Designing a minibinder for an oxygenase ferredoxin subunit

Our target is the non-heme iron oxygenase ferredoxin subunit from Actinomycetota.

Here is its sequence: MAWKAIADLDQLEEGDMMLVQLGEPVCIVRLYEDEVVAVHNTCTHQQQPLNEGYLQDDDTLICPAHNSRFDLRTGEPIGIPAVTPIPVYACKIEDGAIWVDMEQQLNDAAIPHKPYH

And here is our starting minibinder: SRLQELFRQFQRKAPRDKAPRAKIRALKSRGKRILHDGTAADALELIAALAEFSERFFAENPGLSRETRDALDSILRQIIQELREIAEELAR

Predicted structure:
Amino acid sequence: MAWKAIADLDQLEEGDMMLVQLGEPVCIVRLYEDEVVAVHNTCTHQQQPLNEGYLQDDDTLICPAHNSRFDLRTGEPIGIPAVTPIPVYACKIEDGAIWVDMEQQLNDAAIPHKPYH
Amino acid sequence: SRLQELFRQFQRKAPRDKAPRAKIRALKSRGKRILHDGTAADALELIAALAEFSERFFAENPGLSRETRDALDSILRQIIQELREIAEELAR
């Protein structure tokens, strides 16, 4: 267990993303006023940075390069071209701050070897 | 970008109702995508969606103070104007 406060909540509006280096590149997304998620920032299709992507109204994230789509709560790809999930990490709002625990991966996705070829 | 900052200004002033927040979040994301690789037509379609959002938003929130209503309307008008300028640039 290794919870870290990575940002004040008011630095991130609903629908915004931020890239944080926590030993791995992590994309923090504020889905709703009271909900944040943390995913590995590497698209599993061709290792594009997910923080440059687009959040859809169904809470999926589209990678900007080839439109791979991921469910941000499960990391599961939706359709093609990506076919493997992205890692999802424990993330919470507490005391007006965003916290991430990189030791608590919430799904079984493999950690990318080379996140930004 | 100025477009994304204007959307954030709206988000900070708007009431906390879930449905309008989800809609403006999606419109902001469409704007981000247009700035990356959109067309003039995409920008014009977003303007139409914002006009529709504005009409519904104010109809569904009649209890807003006049000051809040005027501020939110002003921000939406600035977003639409910014999108018109973006559409003109994309059409060149």

Every structure and outcome here is a computed prediction, with no assay behind it.

1. Our first candidate makes three changes in the binder's second helix: R21F, A26I and R33Y. Beforehand, R21 forms salt bridges with target E14 and E33, A26 rests against target D57, and R33 lies against target Y54 while hydrogen bonding to target N67. Predicted affinity declines sharply from the starting design, which remains our best so far, the incumbent. No reliable bound arrangement emerges. Losing two arginines probably suits this acidic surface poorly, but we cannot separate the changes.

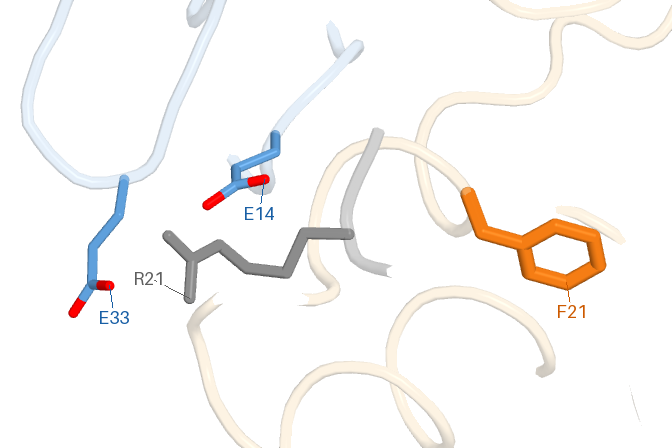
R21F, overlaid on the earlier design's pose, with the old side chain gray, the new one orange, and target E14 and E33 blue. Only one of the repeated predictions is pictured each time, with dashes for its possible hydrogen bonds; the description keeps to bonds found in a majority of the models.

2. Next come A26S and I47A. A26 touches target D57, while I47, in helix 3, has no lasting target contact. The model expects binding to rise, so both changes enter the incumbent. The serine hydroxyl hydrogen bonds to target D57, which alanine's methyl group cannot do. Meanwhile, binder R21 loses its salt bridge to target E33, and binder R25 leaves target Y32. The new hydrogen bond plausibly helps, though I47A may contribute too.

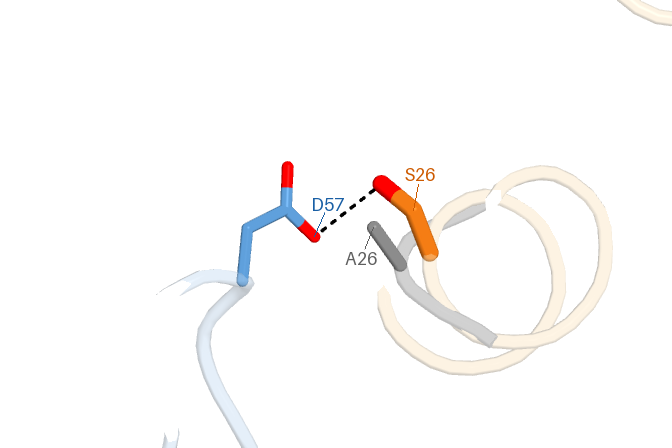
A26S, shown with target D57.

3. Now we pair R21F with R77K. R21 has a salt bridge to target E14, and R77, in helix 4, has no regular partner on the target. This candidate is predicted to hold the target far less firmly, and the incumbent stays. Its placement is uncertain. Since R77K preserves charge, suspicion leans toward R21F, although this pair cannot settle the matter.

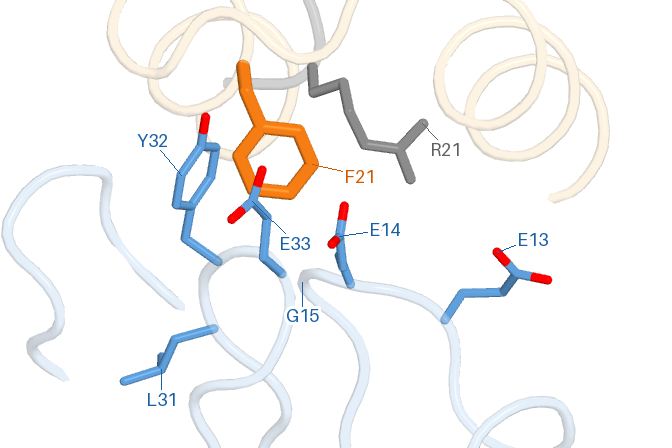
R21F, with target residues including E14, Y32 and E33.

4. E52V replaces a glutamate in the binder's third helix that makes no consistent contact with the target. The predicted outcome is a gain of affinity, and we carry E52V forward. The valine makes no consistent contact either, but binder R25 again lies against target Y32. Removing a negative charge may ease the approach to an acidic target, or the helices may settle differently.

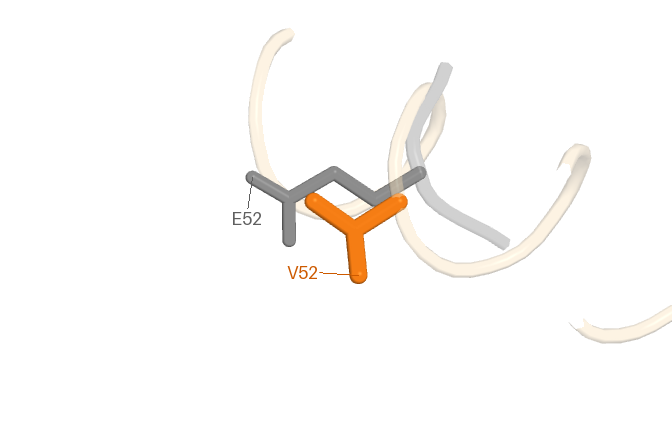
E52V, with no target residue near enough to draw.

5. This candidate combines R8D, R21V and K28R. R8, in helix 1, touches target E13 and forms a salt bridge with target D16, while R21 pairs with target E14. K28, in helix 2, engages the target's E14 backbone, G15 and the D16 carboxylate. Binding is, tentatively, much reduced in the prediction, so we keep the incumbent. There is no dependable complex to inspect, but putting aspartate beside target acids while removing another arginine probably spoils the charge match.

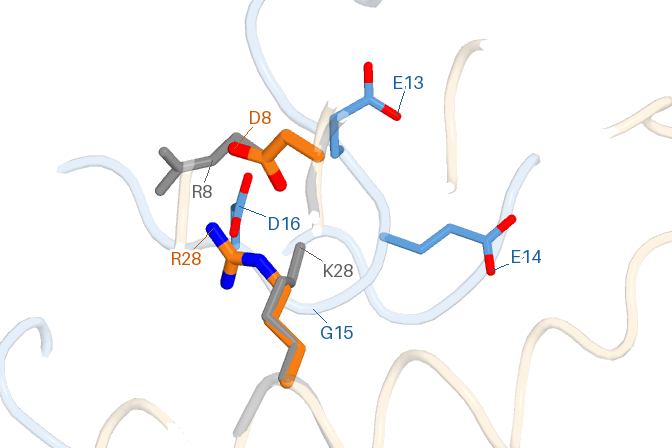
K28R and R8D, overlaid on the earlier design's pose, with target E13, E14, G15 and D16.

6. Consider D17N, in the loop after helix 1, with R84Q, in helix 4. Neither original residue keeps contact with the target. Computed affinity shows a large decline from the incumbent, and we drop the pair. Neither replacement engages the target, and the net charge is unchanged. The contacts leave this result unexplained.

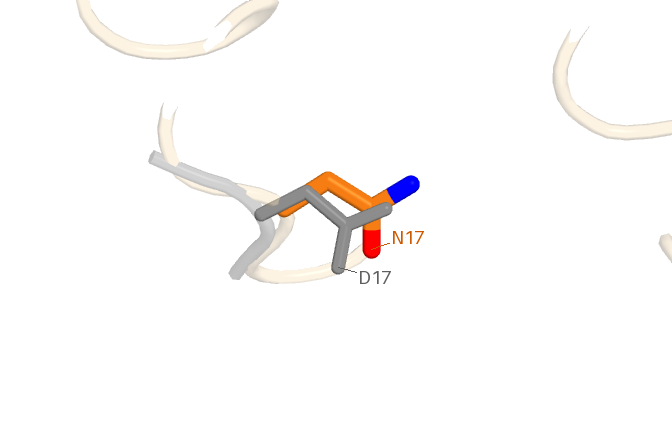
D17N, with no target residue within drawing range.

7. K28S, S29A and R33D all fall in helix 2. K28 reaches target E14, G15 and D16, S29 hydrogen bonds to the backbone of target L55, and R33 meets target Y54 and N67. The model expects binding to fall steeply, leaving the incumbent in place. It cannot position this candidate reliably. Shortening the lysine, removing the hydroxyl and reversing a charge could each be costly.

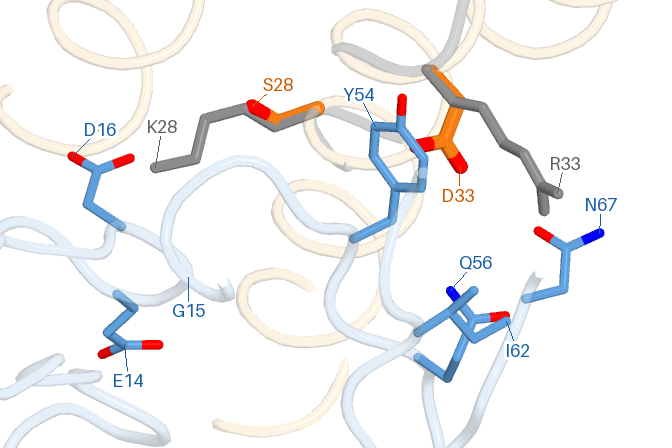
K28S and R33D, overlaid on the earlier design's pose, with target residues including E14, D16, Y54 and N67.

8. Here is R21F alone, replacing the arginine that pairs with target E14. The modelled binder holds the target much less firmly, so the arginine stays. Phenylalanine sits against target E14 and Y32 but cannot form a salt bridge. Nearby, binder R16 pairs with target E14, and binder R16 and K18 gain backbone hydrogen bonds to target Y32. However, binder R25 loses its packing against target E14 and Y32, and binder S26 loses its bond to target D57. The new contacts apparently cannot replace the old network.

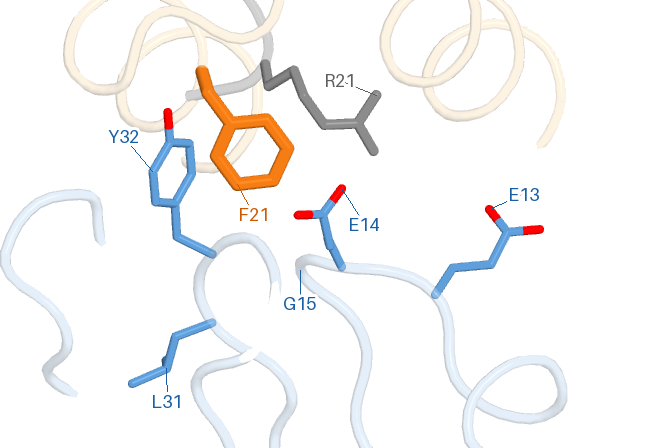
R21F among target E13, E14, G15, L31 and Y32.

9. We turn to S29N with A48Y. S29 bonds to the backbone of target L55, whereas A48, in helix 3, has no stable target contact. The prediction is a large loss of affinity, and neither change is kept. No clear binding geometry appears. Asparagine may be too long for the serine's hydrogen bond, or the bulky tyrosine may disturb the binder's own packing.

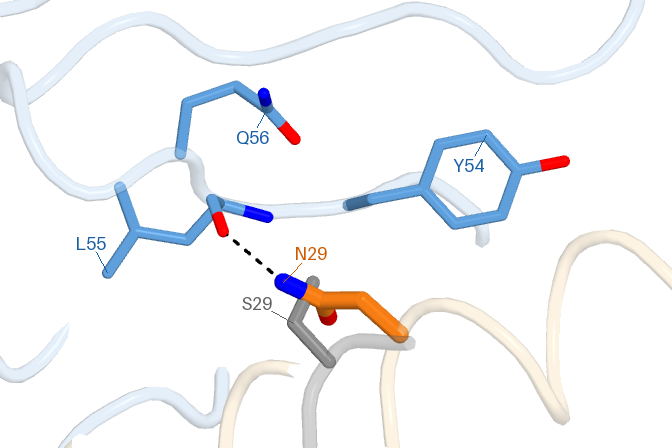
S29N, with target Y54, L55 and Q56.

10. This candidate carries R12E, R16M and R33Q. R12, in helix 1, only grazes target E13, the loop residue R16 leans on target E33, and R33 contacts target Y54 and N67. Our tentative reading is that predicted binding is greatly reduced, so the incumbent stands. The bound arrangement is unresolved. Removing three positive charges and adding a negative one likely weakens attraction to the target, though no single change can take the blame.

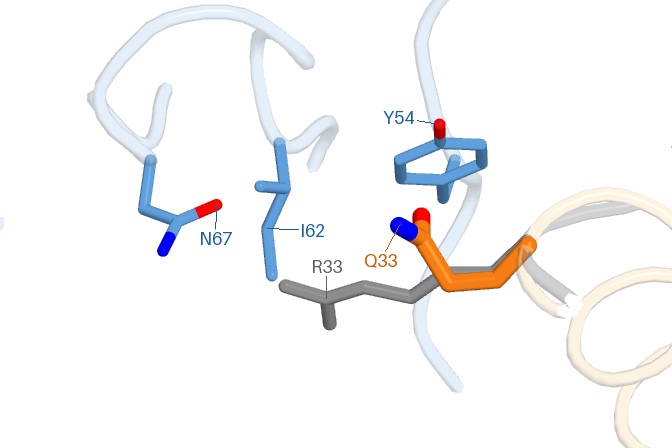
R33Q, overlaid on the earlier design's pose, with target Y54, I62 and N67.

11. Now take K13T in helix 1, R56A in helix 3 and G63D in the following loop. None of the original residues maintains a target contact. Predicted affinity improves over the incumbent, and all three changes go forward. The replacements also lack lasting contacts, but binder Q11 now nestles against target E13, and binder R21 against target E14. An indirect adjustment of the fold is possible. Notice that the binder becomes more negative, so overall charge cannot be the whole story.

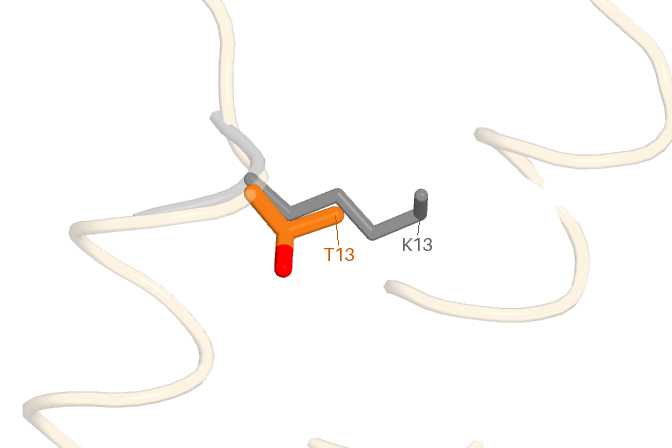
K13T, with no target residue close enough to show.

12. We try R21F alone on this new incumbent, where R21 both touches target E14 and forms a salt bridge with it. The model expects binding to fall a long way, and we retain R21. This time it finds no convincing placement. Together with candidate 8, this suggests that the acidic site favors a flexible, positive side chain over a neutral ring.

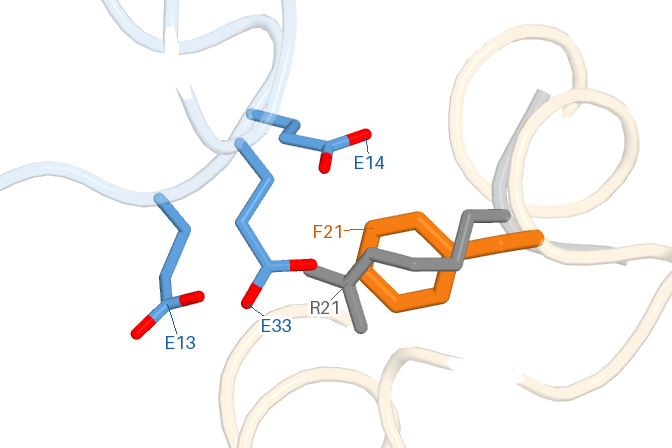
R21F, overlaid on the earlier design's pose, with target E13, E14 and E33.

13. Next is K28R by itself. The lysine hydrogen bonds to the backbone of target E14, rests on target G15 and pairs with target D16. The binder is predicted to grip far less firmly, so the lysine remains. We get no trustworthy view of the new contacts. Because arginine keeps the charge, shape probably matters: its broad guanidinium group may not fit where lysine's compact tip serves both backbone and carboxylate.

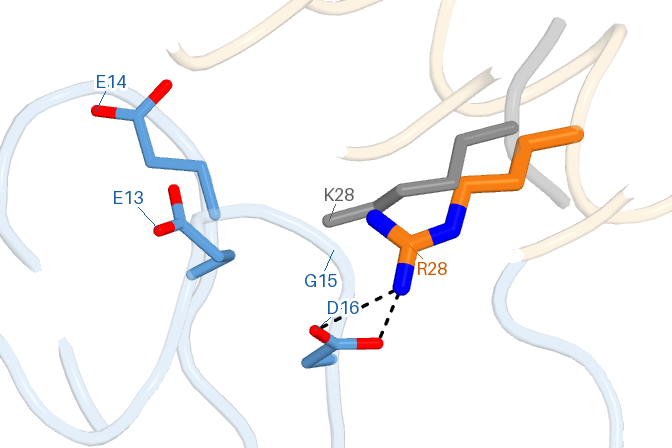
K28R, with target E13, E14, G15 and D16.

14. R84Q now comes alone, at a helix 4 position without a regular target partner. The predicted outcome is essentially no change in affinity, and the incumbent keeps R84. Glutamine finds no partner either. This points toward D17N, or the combination, as the trouble in candidate 6, although the incumbent has changed since then.

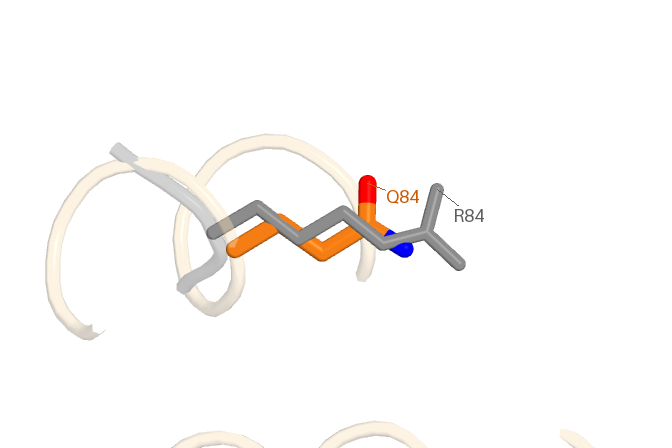
R84Q, with no target residue near enough to appear.

15. This candidate joins D17N and R21F. D17 has no persistent target contact, while R21 lies against target E14 and pairs with its charge. Modelled binding is, tentatively, far weaker, and we adopt neither change. N17 finds no steady partner, and F21 touches target E14 without a salt bridge. Binder R25 gains a hydrogen bond to the backbone of target D57, but binder R16 approaches the similarly charged target R30. The missing bridge and possible repulsion could explain the loss.

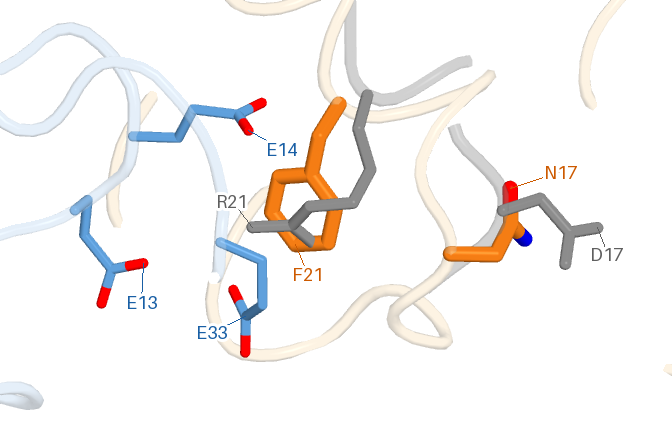
R21F and D17N, with target E13, E14 and E33.

16. Here D17N and R21F come with A48V, in helix 3. Of the original residues, only R21 consistently meets the target, at E14. Expected affinity drops far below that of the incumbent, which stays. With no reliable complex, we can say only that A48V does not rescue the other two changes, and that losing R21 probably still hurts.

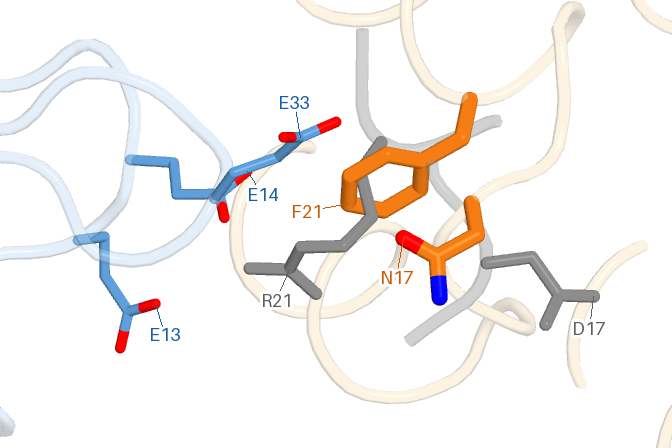
R21F and D17N in this candidate, shown with target E13, E14 and E33.

17. R25W changes a helix 2 arginine that lies against target E14, G15, Y32 and L55. It also hydrogen bonds to the backbones of target L31 and Q56 and forms a salt bridge with target D59. The model expects binding to fall sharply, so R25 stays. Tryptophan preserves that packing and adds packing against target L31, but loses the hydrogen bonds and salt bridge. Binder R21 now touches target Y32, binder R8 loses packing against target D16, and binder R16 leaves target E33 and nears the positive target R30. Filling this site seems insufficient without arginine's polar bonds.

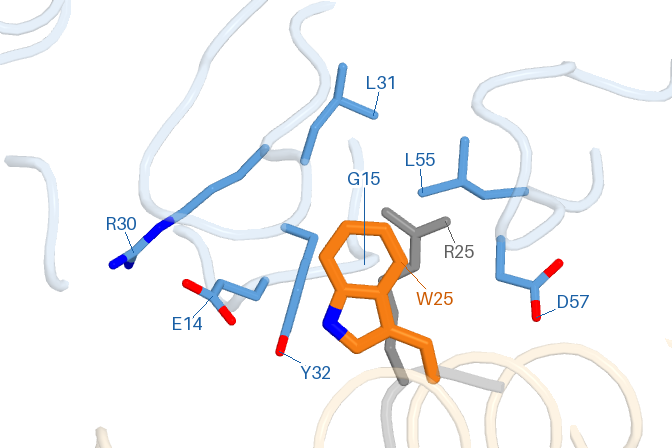
R25W, with target residues including E14, G15, L31, Y32 and L55.

Our overall best is candidate 11, which carries K13T, A26S, I47A, E52V, R56A and G63D. Its interface is confidently modelled, and its predicted binding is far better than the starting design's.

Here is its sequence: SRLQELFRQFQRTAPRDKAPRAKIRSLKSRGKRILHDGTAADALELAAALAVFSEAFFAENPDLSRETRDALDSILRQIIQELREIAEELAR

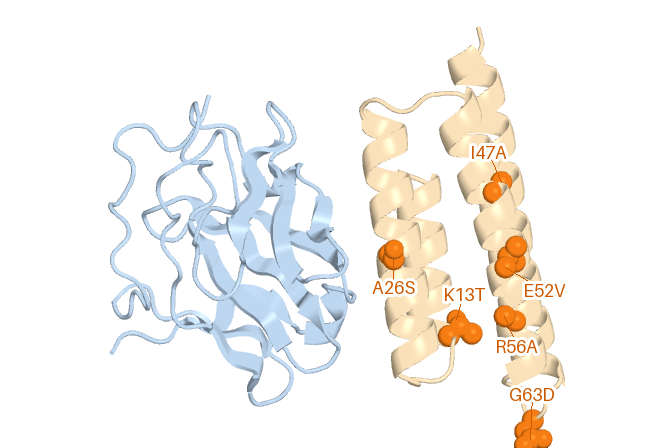
The whole final complex, with the target pale blue, the binder pale orange, and side chains that differ from the start as orange spheres.

So what does this target want? The predictions favor a second helix with precisely placed positive and hydrogen bonding side chains. Single changes give the clearest support to arginine at binder position 21 for target E14, arginine at 25 for target D59 and nearby backbone, and lysine at 28 for target D16 and the E14 backbone. Small hydroxyl side chains appear to suit binder positions 26 and 29, facing target D57 and L55, though that evidence comes from combined changes.

Further along, binder K32, R33 and H36 gather around target Y54, offering both packing and hydrogen bonds. Binder R8, Q11 and R16 add contacts with the target's acidic residues. None of these is tested alone, and changes away from the interface can help or hurt for less visible reasons. The predictions argue against aromatic replacements at binder positions 21 and 25, against arginine at 28 and, less directly, against acidic side chains on the binding face.